# Nanobody design against ferrous iron transport protein A

The target is ferrous iron transport protein A from Pseudomonadaceae.

Target sequence: MHDLQAQRRYRIAGYRPGIGAAFRQRLFSMGLLPGAELQVRRVAPLGDPVQVDTRQCSLVLRRRDLAFLQLTPQD

Starting nanobody, numbered sequentially along the chain rather than by an antibody scheme: QVQLQESGGGLVQAGGSLRLSCKASGIILSSLINTWYRQAPGKERELVALIQSSGTTYTVDSVKGRFTISRDNVQNTVYLEMNNLKPEDTAVYYCNAFDVSKGVDYWGQGTQVTVSS

Folding the sequences together gives this model.
């Protein structure tokens, strides 16, 4: 996975194997499930964390957490 | 006590159709996230389609327009209608129900789908 680009939209195509149930529980409760869209608002100067918006909320994710998401760029 | 039982798999020729069923007992599927996964030999398990408690569905691009997920809340059963099957759809298909409030997965044992060319 290359660096996520600020102001770009992505769709969650799935979760990678090895994602734990506790993290999936958190993602689902925030509406970050397969088929959902998110927009990267900001990538912190050191590349971590990443601020994202969804239809439901704004939240901050770590790169290690994002590595479990299969993201497809949207135009 | 909780059981998910898949059925409807089998051998089918390319271009054919199958309907998979996943009947649940001990849990109510309509209150959970229901997902079909598949896994071909030597490959990672991949999501195929999901249906939320609200009835909202998502199907991955590789099968969009060919596969449809649905749920019958009276029969407590989730389905995967598979049309225009291709050899690359050959896999074991697994039914999953995820309880978001508890952080718990329930899995079926899987059903084999084999698509011959």

Every structure and every change in binding described here is computed, not measured.

Step 1. Were the binder to swap Tyr58 to Phe, Ser101 to Gly and Asp105 to Leu, the predicted result would be a large loss of binding. In the starting design, Tyr58 in CDR2 rests against the target's Pro34 and Gly35. In CDR3, Ser101 makes a backbone hydrogen bond to the target's Gln25, and Asp105 forms a salt bridge with its Arg24. The variant has no reliable pose. Leucine cannot form that salt bridge and glycine may loosen the loop, but the swaps cannot be judged separately. The starting design remains the best so far, or the incumbent.

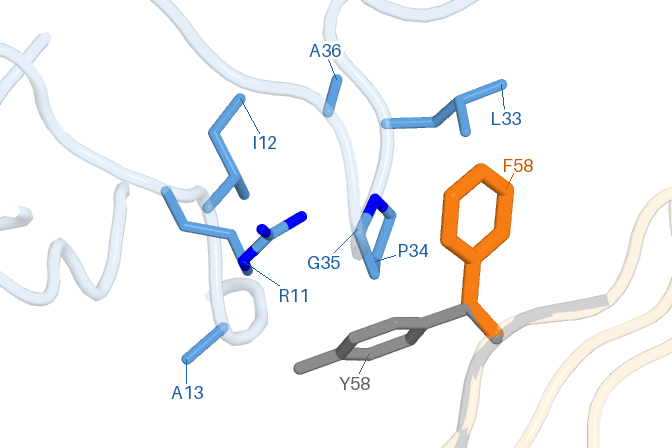
Tyr58 to Phe near the target's Leu33, Pro34 and Gly35, with the old side chain in gray, the new one in orange and target residues in blue. Dashes in these pictures mark polar contacts in a single prediction; the text follows the consensus of the predictions, so the two can differ.

Step 2. If you swap Ile33 to Leu, Leu50 to Ile and Phe98 to His, predicted binding goes down sharply. Ile33 in CDR1 lies against the target's Phe28, and Leu50 in CDR2 against its Pro34. Phe98 in CDR3 covers Arg24, Gln25 and Phe28 on a target helix. No convincing complex emerges after the swaps. Histidine is more polar than phenylalanine, and the other two changes move a side-chain branch, so any of them could spoil the nonpolar fit. None is kept.

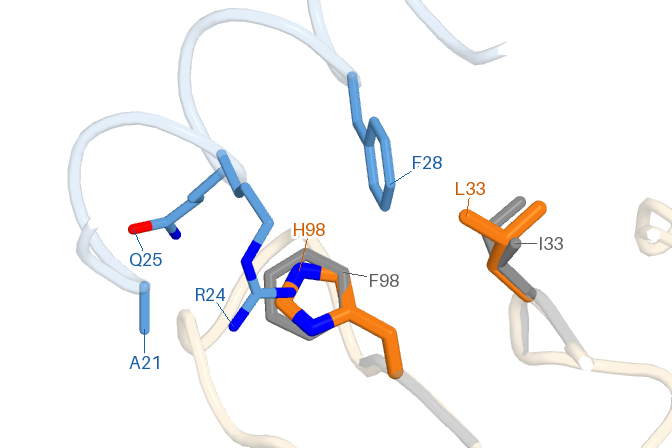
Phe98 to His and Ile33 to Leu beside the target's Arg24, Gln25 and Phe28.

Step 3. Our model estimates that swapping Phe98 to Tyr, Gly103 to Glu and Asp105 to Tyr greatly diminishes binding. All three are in CDR3, where Gly103 only grazes the target's Ala21 and Gln25. The swaps add a hydroxyl to the ring that covers the target helix, put a charge near its Ala21, and remove the acid that pairs with its Arg24. The variant cannot be placed with confidence, so it is unclear which matters most. The incumbent stands.

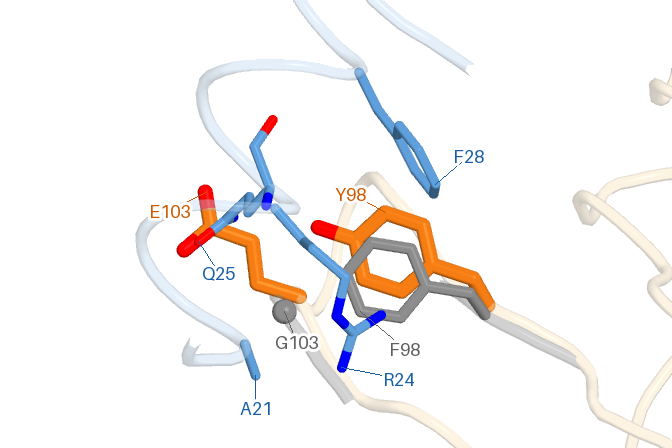
Phe98 to Tyr and Gly103 to Glu beside the target's Ala21, Arg24, Gln25 and Phe28.

Step 4. Upon swapping Tyr58 to Ser, Ser101 to Asn and Gly103 to Ile, the complex is predicted to form far more readily. Ser58 touches the target's Leu33 and hydrogen-bonds to the backbone of its Pro34, where tyrosine only offered packing. Ile103 lies against the target's Ala21 and Gln25, which glycine hardly reached. Asn101 makes no lasting contact, so the hydrogen bond from that position is lost. The binder also shifts. Its Leu47 and Leu50 leave the target's Pro34 for Tyr15 and Phe28 respectively, its Val60 meets the target's Gly14, and its Gln52 lets go of the target's Leu33. A smaller residue at 58 and more nonpolar surface at 103 plausibly favor this seating, though the gain belongs to the set. All three swaps enter the new incumbent.

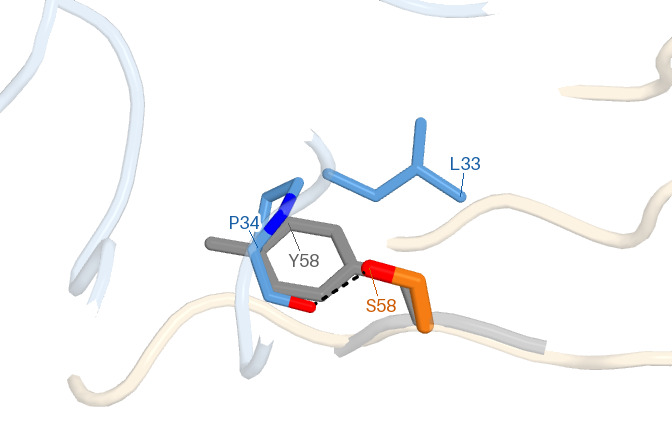
Tyr58 to Ser beside the target's Leu33 and Pro34.

Step 5. Were the binder to swap Ser58 to Ile, the result would be a steep loss of predicted binding. Isoleucine has no hydroxyl to offer the backbone of the target's Pro34, and it brings branched bulk next to Leu33 in the same loop. The variant finds no dependable pose, which suggests that this spot suits a small hydrogen-bonding group better than extra nonpolar surface. Ser58 stays.

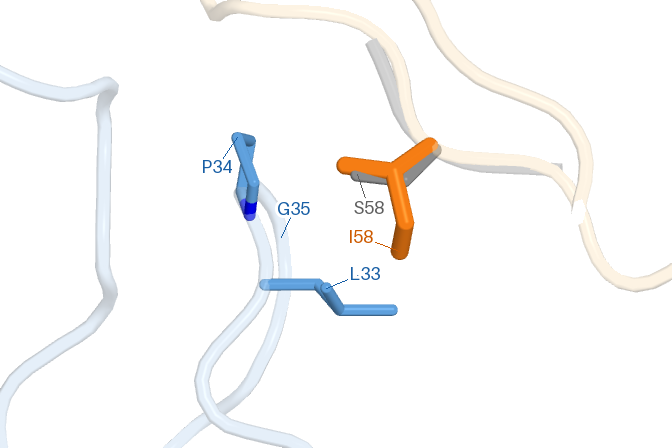
Ser58 to Ile beside the target's Leu33, Pro34 and Gly35.

Step 6. If you swap Ile103 to Phe, computed binding to the target falls a long way. Isoleucine fits against the target's Ala21 and Gln25, whereas with phenylalanine the binder's placement becomes uncertain. Both residues are hydrophobic, so the likely problem is shape: a wide, rigid ring may not fit against this part of the helix. Ile103 is retained.

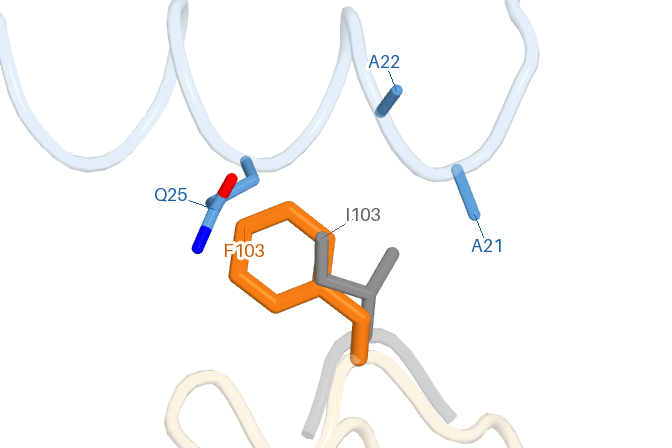
Ile103 to Phe beside the target's Ala21, Ala22 and Gln25.

Step 7. Our model estimates that swapping Asp105 to Glu strongly diminishes binding. The negative charge that pairs with the target's Arg24 is still there, one methylene farther from the backbone, yet no credible pose remains. The salt bridge may depend on the short reach of aspartate, or the longer side chain may disturb CDR3. The incumbent keeps Asp105.

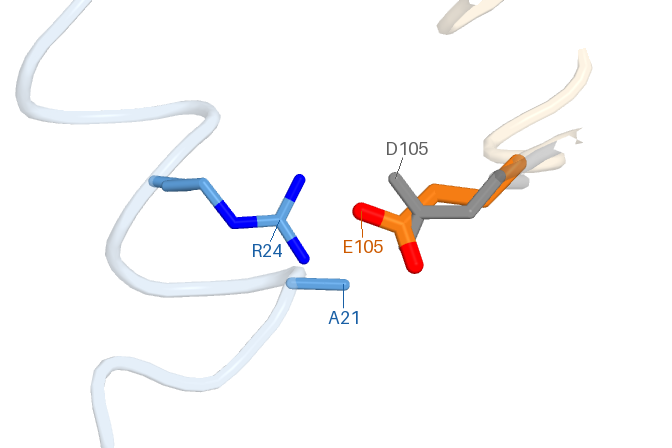
Asp105 to Glu beside the target's Ala21 and Arg24.

Step 8. Upon swapping Ile103 to Met, the modelled complex forms much less readily. Methionine is also nonpolar, but it is longer, unbranched and more flexible, and the variant does not settle on the target. Together with step 6, this suggests that contact with the target's Ala21 and Gln25 benefits from isoleucine's compact, branched shape. The swap is dropped.

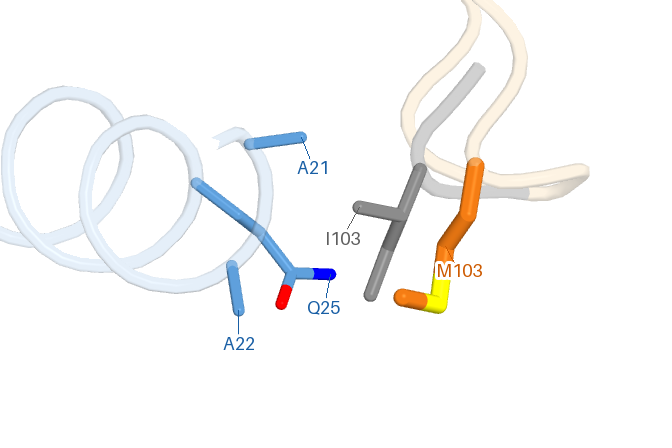
Ile103 to Met beside the target's Ala21, Ala22 and Gln25.

Step 9. Were the binder to swap Ser58 to Tyr, Val100 to Leu and Ile103 to Ala, the expected result would be a loss of binding. Tyr58 gives up serine's hydrogen bond and Leu33 contact to lie against the target's Ala13, Pro34 and Gly35. Leu100 in CDR3 keeps valine's backbone hydrogen bond to the target's Gln25 and adds packing on Gln25 and Phe28. Ala103 still touches the target's Ala21 and Gln25, with less surface to offer.

The pose shifts, and the binder's Leu47, Leu50 and Val60 lose the contacts they gained in step 4, with Leu47 returning to the target's Pro34. The binder's Glu44 gains a salt bridge to the target's Arg16, and its Asn101 a backbone hydrogen bond to Gln25, but these apparently do not compensate. The incumbent is unchanged.

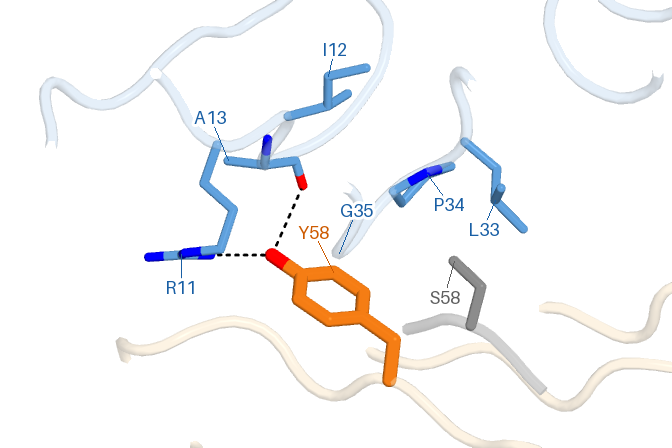
Ser58 to Tyr beside the target's Ala13, Leu33, Pro34 and Gly35.

Step 10. If you swap Leu50 to Met, Val100 to Ala and Asp105 to Glu, predicted binding drops heavily. The binder adopts a different pose. Met50 keeps leucine's contacts with the target's Phe28 and Leu33 and adds Pro34, but CDR3 moves from the target helix to a strand. Ala100 touches the target's Ala13 instead of bonding to Gln25, and Glu105 pairs with its Arg11 instead of Arg24. Glu105 fares badly alone in step 7, so this result says little about the other two swaps. None carries forward.

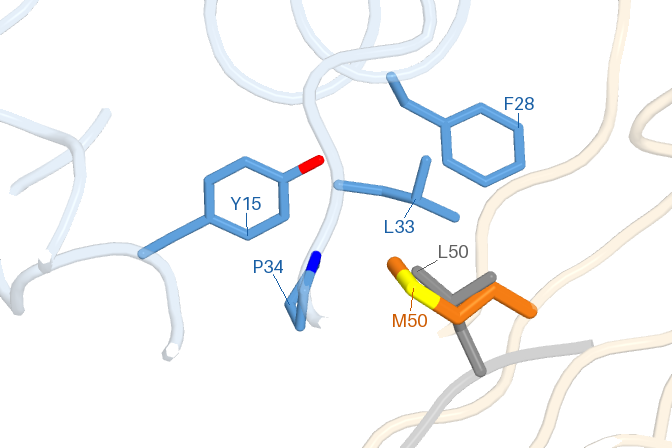
Leu50 to Met beside the target's Tyr15, Phe28, Leu33 and Pro34.

Step 11. Our model estimates that swapping Phe98 to Thr diminishes binding by a wide margin. In the incumbent, the ring spans the target's Ala21, Arg24, Gln25 and Phe28, while threonine reaches only Gln25. As the pose shifts, the binder's Val100 loses its hydrogen bond and its Ile103 comes off the helix, although its Leu47 picks up the target's Phe28. The ring seems both to supply contact area and to hold the rest of CDR3 in place. Phe98 stays.

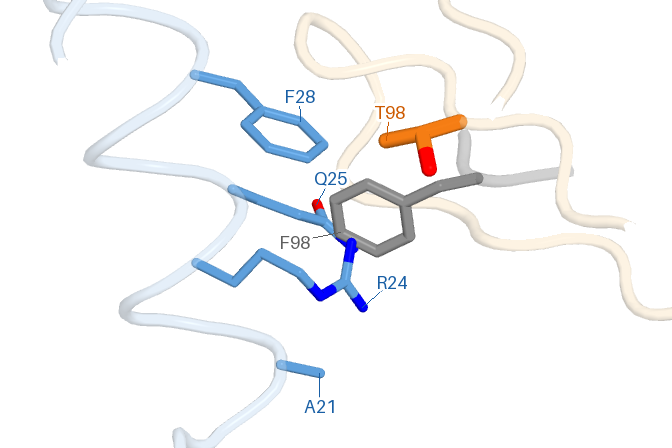
Phe98 to Thr beside the target's Ala21, Arg24, Gln25 and Phe28.

Step 12. Upon swapping Thr59 to Lys, the complex is predicted to form about as readily as before. Both versions of this CDR2 residue only brush the target's Pro34 and Gly35. The added length and charge probably have little to interact with at the edge of the interface. The incumbent keeps Thr59.

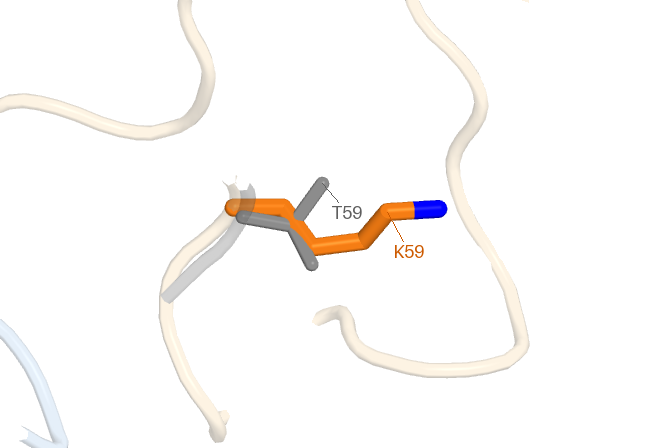
Thr59 to Lys, with no target residue close enough to be drawn.

Step 13. Were the binder to swap Ile33 to Phe, Val100 to Gln and Ile103 to Ser, the computed result would be weaker binding. Phe33 rests on the target's Phe28 as isoleucine does. Gln100 lies against the target's Gln25 without valine's backbone hydrogen bond, and Ser103 makes only a glancing contact there. The binder's Phe98 also loses the target's Ala21, while its Ser58 gains packing on Pro34. A looser hold on the helix is a plausible cause, though no single swap can be blamed. The incumbent stands.

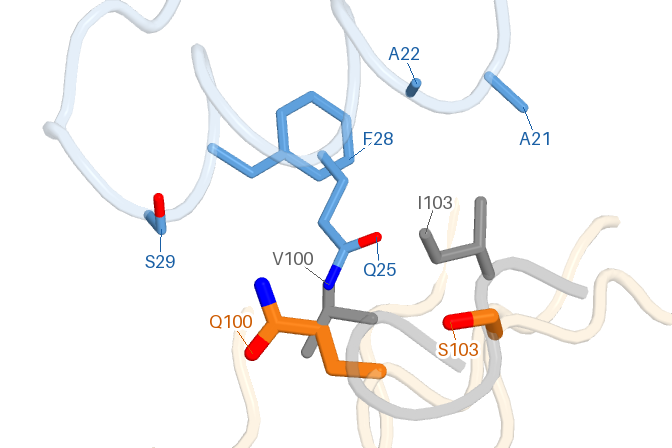
Val100 to Gln and Ile103 to Ser beside the target's Ala21, Gln25 and Phe28.

Step 14. If you swap Val100 to Leu, predicted binding goes up. The backbone hydrogen bond to the target's Gln25 survives, and the longer side chain now packs against Gln25 and Phe28. One extra carbon appears to bury more nonpolar surface without disturbing the pose. The same swap is part of step 9, where its companions probably mask the benefit. Leu100 joins the incumbent.

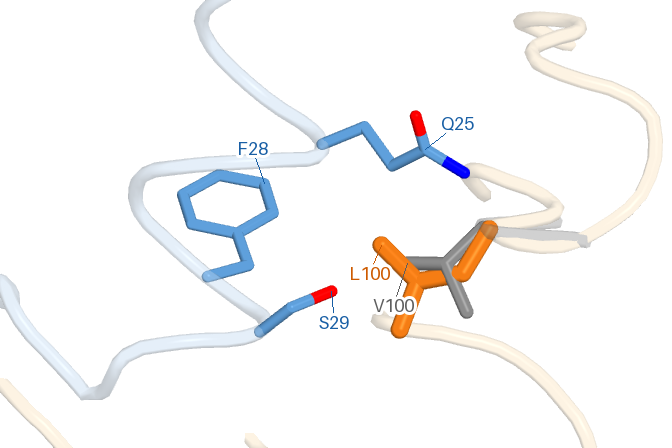
Val100 to Leu beside the target's Gln25, Phe28 and Ser29.

Step 15. Our model estimates that swapping Ser58 to Pro, Thr59 to Leu and Leu100 to Phe severely diminishes binding. Proline removes the hydroxyl available to the backbone of the target's Pro34 and constrains CDR2. Phenylalanine puts a ring where leucine fits against the target's Gln25 and Phe28, while position 59 has little contact to lose. Without a trustworthy pose for the variant, these effects cannot be separated. All three swaps are discarded.

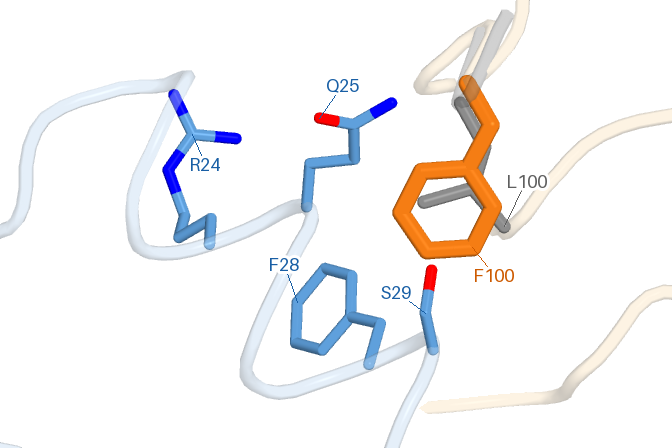
Leu100 to Phe beside the target's Arg24, Gln25, Phe28 and Ser29.

Step 16. Upon swapping Ser58 to Tyr, the complex is expected to form far less readily. Tyrosine rests on the target's Pro34 and Gly35, as in the starting design, and loses serine's hydrogen bond and Leu33 contact. The binder's Leu47 leaves the target's Tyr15, its Leu50 leaves Phe28 and Leu33, and both return to Pro34. This lone swap undoes much of the shift in step 4, which suggests that serine helps set the pose. Ser58 is kept.

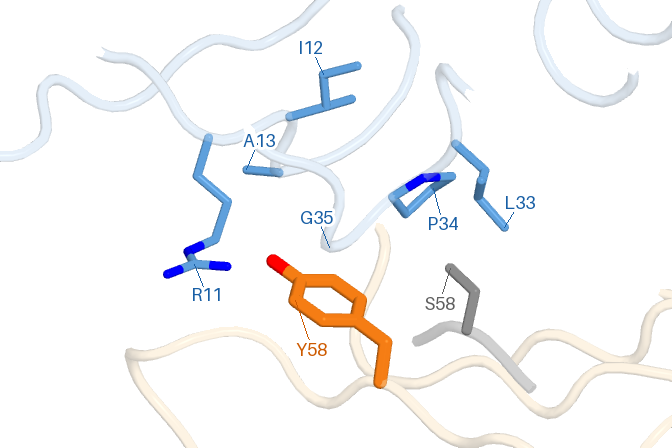
Ser58 to Tyr beside the target's Leu33, Pro34 and Gly35.

Step 17. Were the binder to swap Asp105 to Trp, the predicted result would be a major loss of binding. Tryptophan can in principle stack against arginine, but it cannot form a salt bridge with the target's Arg24, and the variant has no well-defined pose. As with glutamate, the position seems to need a side chain that is both short and acidic. Asp105 stays.

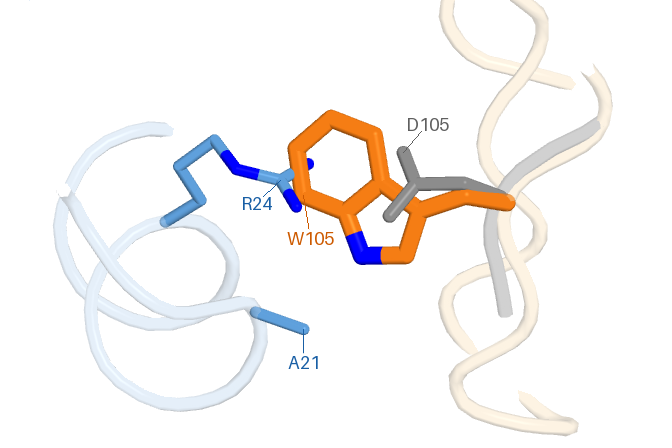
Asp105 to Trp beside the target's Ala21 and Arg24.

The best design overall is the incumbent from step 14, carrying Tyr58 to Ser, Val100 to Leu, Ser101 to Asn and Gly103 to Ile. It is predicted to bind far better than the starting design, with moderate confidence in the modelled interface.

Final sequence: QVQLQESGGGLVQAGGSLRLSCKASGIILSSLINTWYRQAPGKERELVALIQSSGTTSTVDSVKGRFTISRDNVQNTVYLEMNNLKPEDTAVYYCNAFDLNKIVDYWGQGTQVTVSS

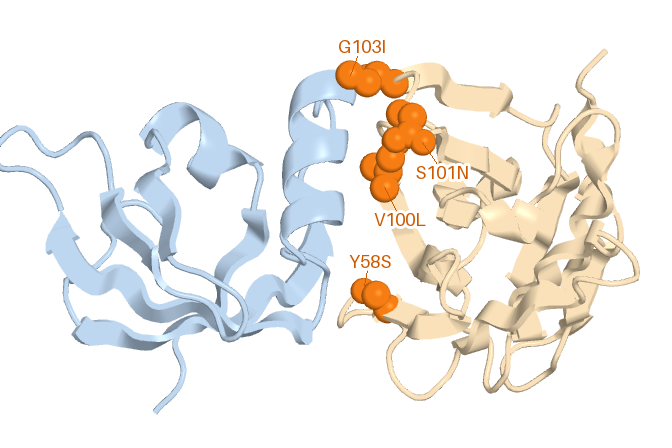
The whole final complex, with the target in pale blue, the binder in pale orange and the side chains that differ from the start as orange spheres.

The predictions favor a binder whose CDR3 covers the target helix at Ala21, Arg24, Gln25 and Phe28. That takes a broad nonpolar ring at 98 (Phe), an aliphatic side chain long enough to reach the target's Phe28 at 100 (Leu), a compact branched one at 103 (Ile) and a short acid at 105 (Asp). At the target's Leu33 and Pro34, they favor a small hydrogen-bond donor at binder position 58 (Ser).

Around this core, the binder's Ile33 and Leu50 pack on the target's Phe28. Its framework residues Glu44, Leu47 and Val60 meet the target's Pro17, Tyr15 and Gly14 respectively, and its Asp61 forms a salt bridge with the target's Arg11 and a backbone hydrogen bond with Ala13. None of these supporting positions is tested alone. Binder position 59 tolerates lysine, and Asn101 has no demonstrated role.

The predictions argue against bulk at 58, a small polar residue at 98, a ring or a long flexible chain at 103, and either lengthening or removing the acid at 105. On this target, matching charge or hydrophobicity appears insufficient unless the side chain's shape also fits.